Side-chain variants of a minibinder against a DUF3224 protein

Our target is a DUF3224 domain-containing protein from Pseudomonadota: MNVKPIFSIFLILAAQAAYAGGGTMQIQGDFDVKLTPQTSADSPPWGRQRIEKTFHGPLAGSSIGEMLAVRTEVKGSAGYVALEQVSATLAGRKGTFFLQHSGLMDHGAPTLTVSVVPDSATGELKGLKGTMIIQIEGGKHSYGFSYSLP

Our starting design is a minibinder of 63 residues: MSEEEKAFESFKKIAKERGIITFKSDEEARAQFDFFVYAAGRELLLGEGKEEAAELMRMFSSV

The site lies mostly on the target's strands. There, P37, M67, A69, Y80 and M105 offer largely nonpolar surface, while Q49, K53 and R71 offer polar partners. The binder meets it mainly with helices 2 and 4. Every structure and outcome we discuss is computed, with nothing measured at the bench. We compare each mutant with the reference, the best design so far, beginning with the starting design.

Let's start with F60Q. In the binder's helix 4, F60 rests against target M67, A69 and Y80. If tested, this mutant should come out behind the reference. It has no reliable bound pose, and glutamine is probably too polar to replace a ring on that patch.

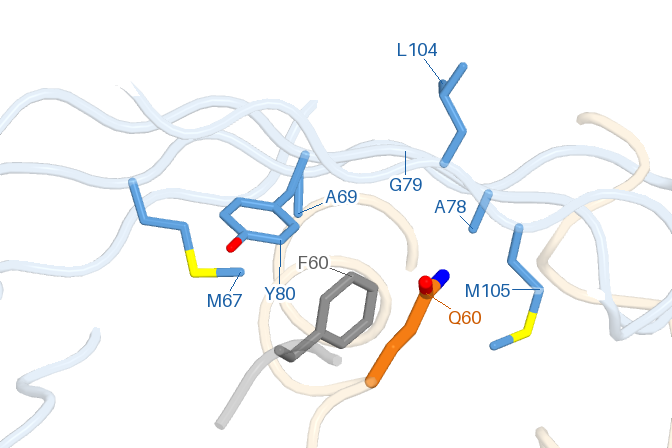
F60Q overlaid on the reference pose, with the old side chain gray, the new one orange, and target residues including M67, A69 and Y80 blue. The close-ups each come from a single predicted structure, whose polar contacts are dashed; some don't hold up in repeat predictions, and the text doesn't count them.

L44S shortens a helix 3 leucine that leans on target K75. The predicted affinity is about the same. Serine finds no lasting partner, which suggests that this contact contributes little. We keep leucine.

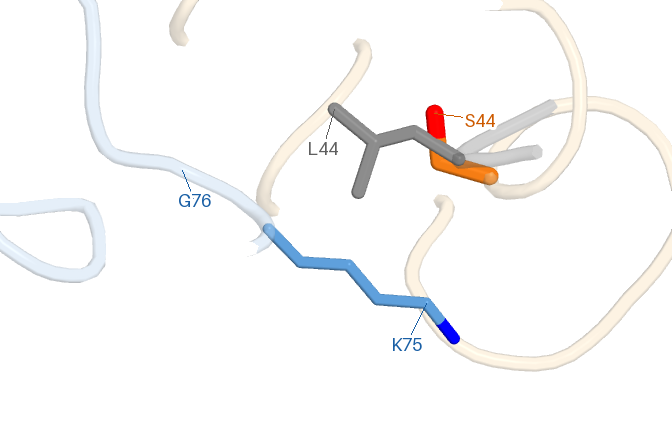
L44S beside target K75 and G76.

G41Q adds a side chain to a binder loop glycine that just brushes target R71. Predicted binding is reduced. The mutant cannot be placed with confidence; perhaps the loop needs glycine's small size or backbone freedom.

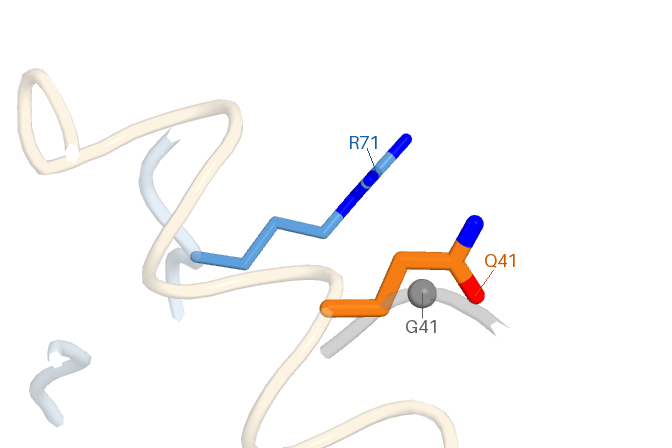
G41Q overlaid on the reference pose near target R71.

Now take E48L, at a binder loop glutamate that grazes target K75. In the model, it appears detrimental to binding. No dependable pose emerges. Losing a negative charge near lysine may matter, though so faint a contact explains little.

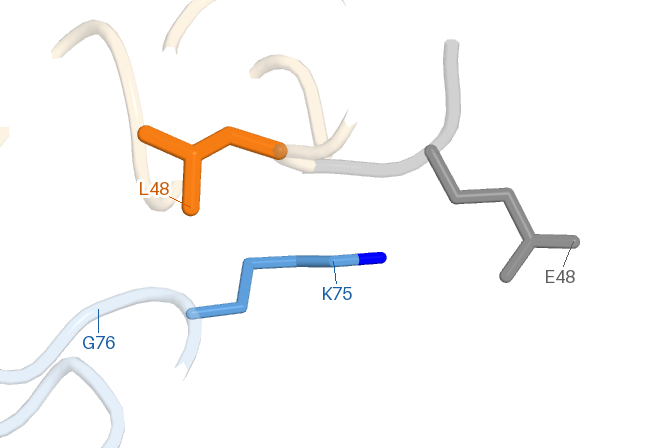
E48L overlaid on the reference pose near target K75 and G76.

F35R takes us to helix 2, where the binder's ring lies against target P37, G47, R48, Q49 and M67. The expected effect is unfavorable. The bound arrangement becomes uncertain, plausibly because a flexible, charged side chain is a poor substitute for a broad nonpolar face.

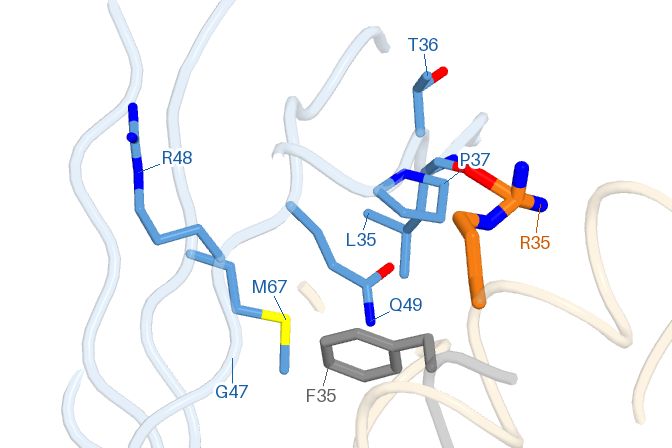
F35R among target P37, G47, R48, Q49 and M67.

A40Y puts a large ring where a helix 2 alanine scarcely reaches target R71. Computed against the reference, the outcome is negative. We have no trustworthy pose to inspect, but tyrosine may simply lack room here.

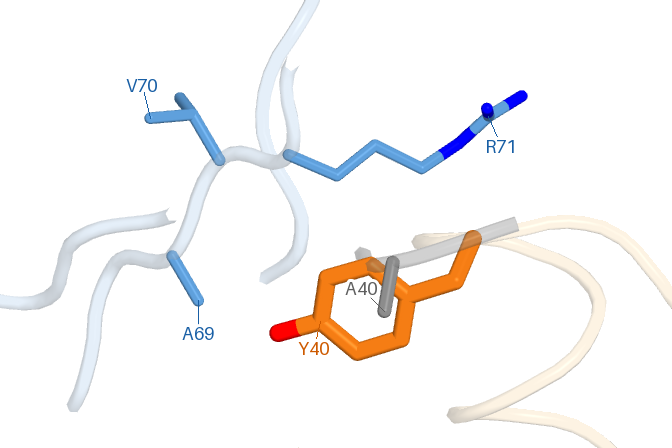
A40Y beside target A69, V70 and R71.

M59V changes a helix 4 methionine that spans target G79, Y80, G103, L104 and M105. We would expect this mutant to trail the reference in a test. Its placement is unresolved. Valine is shorter and branches next to the backbone, so it may both fall short of the patch and sit less comfortably in the helix.

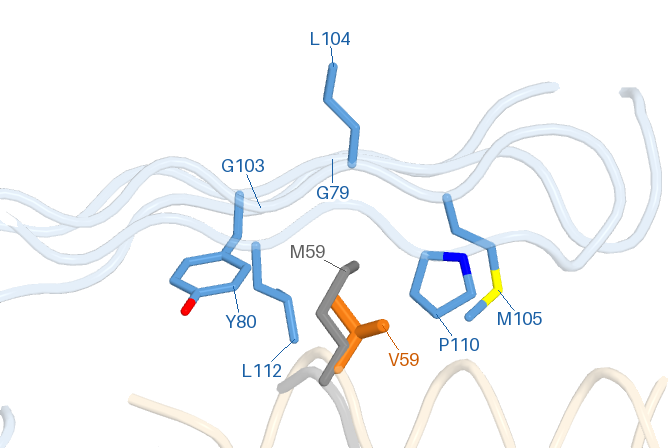
M59V with target G79, Y80, G103, L104 and M105.

F35W enlarges the binder ring that meets target P37, G47, R48, Q49 and M67. The prediction is a large affinity gain, and this becomes the reference. Tryptophan covers target P37, G47, Q49 and A69, and hydrogen bonds to the backbone of R48. A wider aromatic face that also carries a donor probably suits this mixed surface.

The interface shifts elsewhere too. Binder A40 and L44 now lie against target R71, and binder E52 forms a salt bridge with it. Meanwhile, binder L44 leaves target K75, binder L56 leaves target M105, and binder M59 leaves target G103. Some of the benefit may come from that rearrangement.

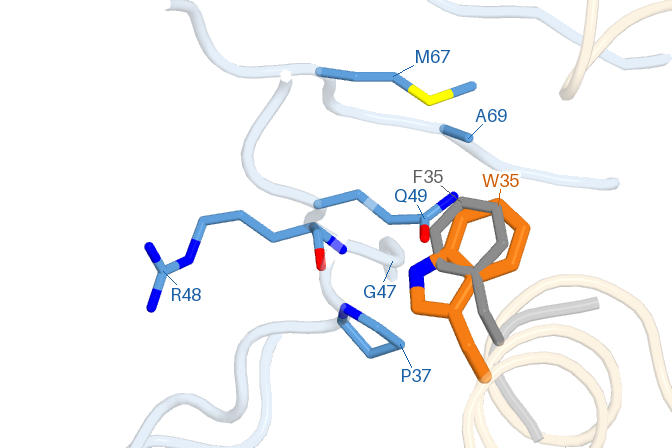
F35W among target P37, G47, R48, Q49, M67 and A69.

On this background, A31G removes a helix 2 methyl group that only skims target P37. Modelled binding is sharply reduced. Glycine still skims that proline, binder L56 regains target M105, and binder G19 loses its backbone hydrogen bond to target G138. These contacts hardly explain so large a drop; glycine may loosen the helix.

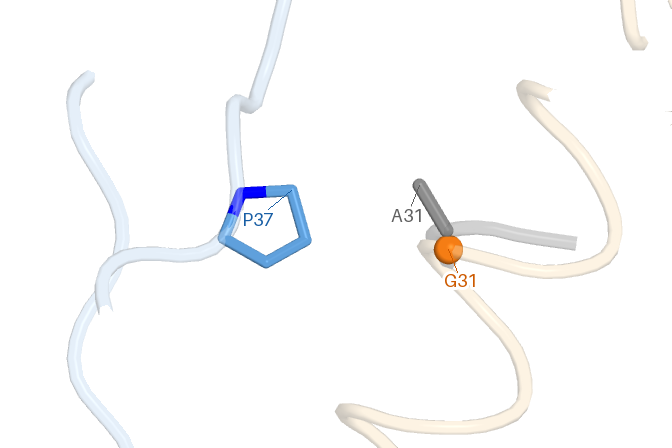
A31G beside target P37.

M59L replaces the binder methionine, which now touches target A78, G79, Y80, L104 and M105. It appears beneficial to predicted binding, so the reference becomes F35W/M59L. Leucine trades target G79 for G103 and keeps the rest, while binder F60 gains target A78. Leucine probably offers the reach that valine lacks, with less flexibility than methionine.

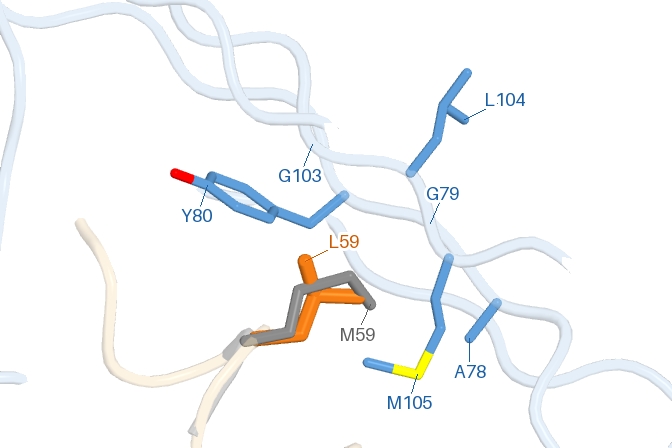
M59L with target A78, G79, Y80, G103, L104 and M105.

Consider V63E, at the binder's C terminus. Valine nestles against target L35, I51, M67 and Y80, and its backbone hydrogen bonds to target K53. The computed effect is strongly detrimental. No convincing pose remains. Placing a carboxylate among these nonpolar groups likely costs more than the nearby lysine can repay.

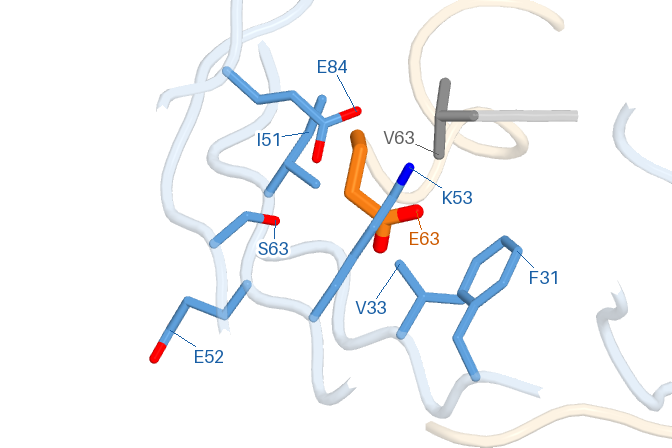
V63E overlaid on the reference pose near target F31, V33, I51 and K53.

A39V enlarges a helix 2 alanine that has only glancing contact with target G47, V70 and R71. Against the reference, the computed outcome is positive, and we carry F35W/A39V/M59L forward. Valine settles onto target A69 and V70. It seems to fill a small gap, enough to outweigh a lost salt bridge between binder E43 and target R71.

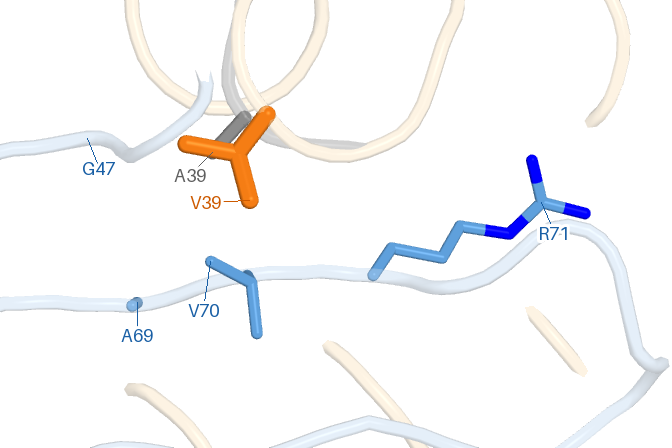
A39V beside target G47, A69, V70 and R71.

Q32F replaces a helix 2 glutamine that hydrogen bonds to target Q49 and to the backbone of target L35. If tested, it should fall far behind the reference. The model cannot settle on a pose. Phenylalanine's side chain can make neither bond, and would probably leave those polar partners unsatisfied.

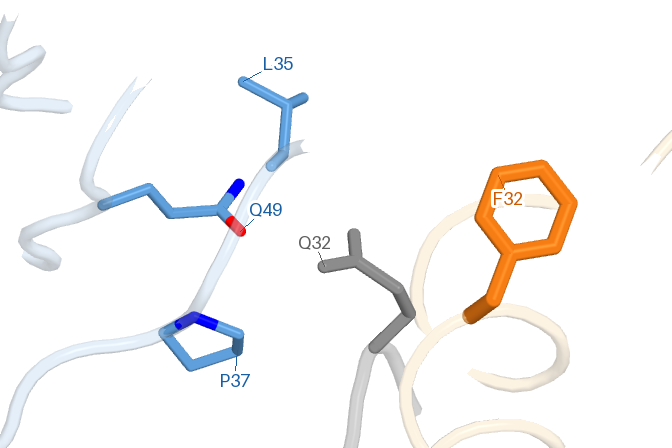
Q32F overlaid on the reference pose near target L35, P37 and Q49.

G19A alters a binder loop glycine whose backbone hydrogen bonds to the backbones of target G138 and G139. Predicted affinity is on a par with the reference, which keeps glycine. Alanine retains the bond to target G139 and simply rests against G138, while binder Y38 gains contact with target W46. The added packing may offset the missing bond.

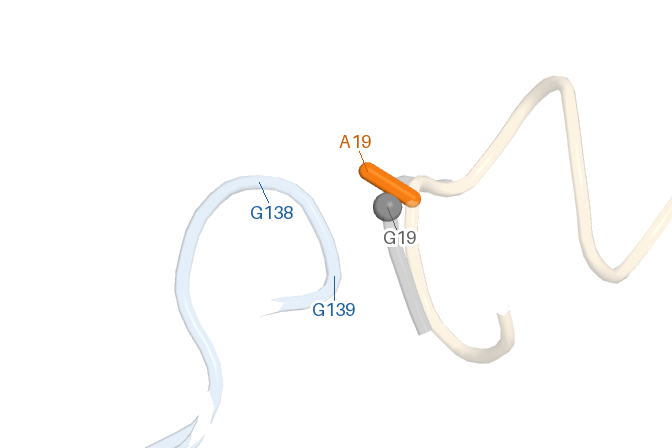
G19A beside target G138 and G139.

Nearby, T22I changes a binder loop threonine that lightly meets the same two target glycines. Computed binding is essentially unchanged, so threonine stays. Isoleucine presses against target G139 and binder E43 regains its salt bridge to target R71, but binder V63 loses target I51 and M67. The gains and losses may cancel.

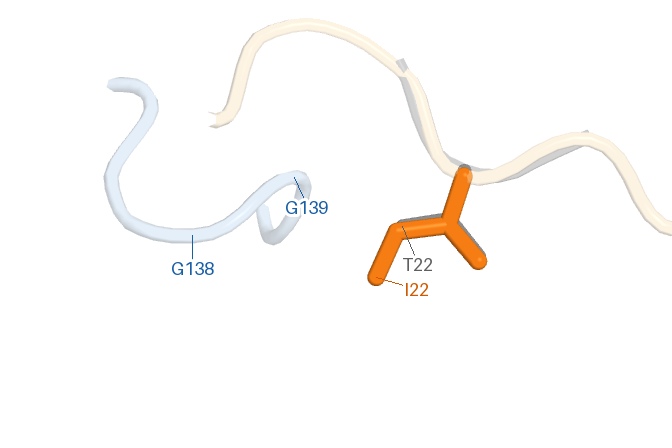
T22I beside target G138 and G139.

F60Y adds a hydroxyl to the helix 4 ring, which now lies against target A69, A78 and Y80. The predicted effect is neutral, and we keep phenylalanine. Of those three contacts, tyrosine retains only A69, but it hydrogen bonds to the backbone of target V70. Binder E43 also pairs with target R71 again. This looks like an even exchange of packing for polar contacts.

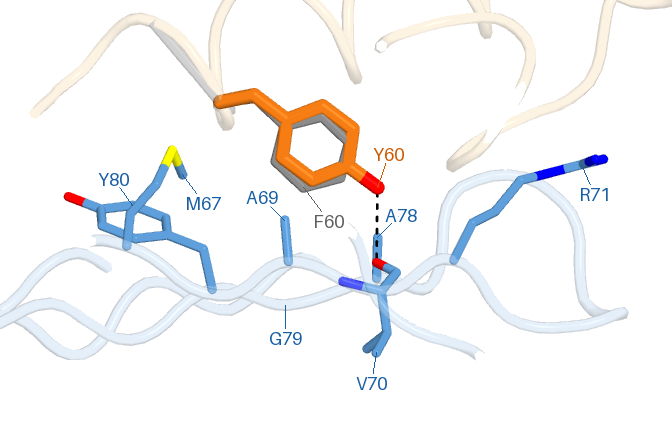
F60Y with target A69, V70, R71, A78 and Y80.

F60W puts a double ring in place of that same phenylalanine, next to target A69, A78 and Y80. Computed against the reference, the outcome is strongly negative. There is no credible pose. Since tyrosine is tolerated and glutamine fares poorly, the space probably suits an aromatic side chain with just one ring.

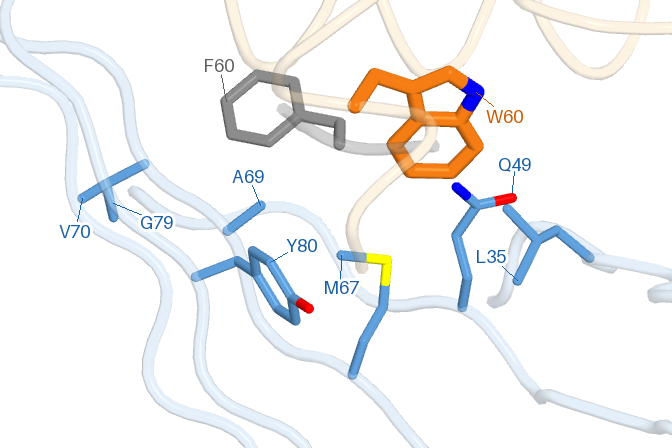
F60W overlaid on the reference pose near target M67, A69, V70 and Y80.

Our best design is therefore F35W/A39V/M59L. It has a confidently modelled interface and is predicted to bind far better than the starting design. Here is its sequence: MSEEEKAFESFKKIAKERGIITFKSDEEARAQFDWFVYVAGRELLLGEGKEEAAELMRLFSSV

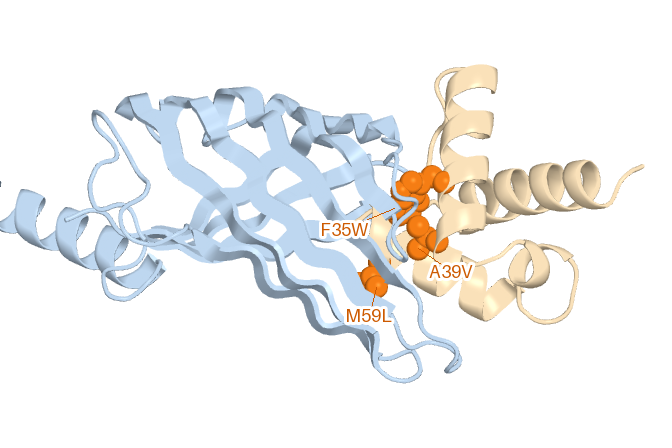
The whole complex, with the target pale blue, the binder pale orange, and binder W35, V39 and L59 as orange spheres.

So what does this target want? On the binder's helix 2, the predictions favor tryptophan at 35, for broad packing and a hydrogen bond to the target backbone. They also favor glutamine at 32 for its polar contacts and valine at 39 for modest nonpolar bulk. On helix 4, they favor leucine at 59 and a single aromatic ring at 60, followed by a nonpolar valine at the terminal position 63. Around this core, binder A40, L44, E52 and L56 gather at target R71, and the loop at binder position 19 pairs with the target backbone.

The predictions tolerate alanine at binder position 19 and isoleucine at 22, but favor keeping A31, A40, G41 and E48 over the replacements we have seen. They argue against arginine at 35, glutamate at 63, glycine at 31 and a nonpolar ring at 32. Size seems to need matching at each position: valine helps at 39 but appears too short at 59, and tryptophan helps at 35 but appears too large at 60.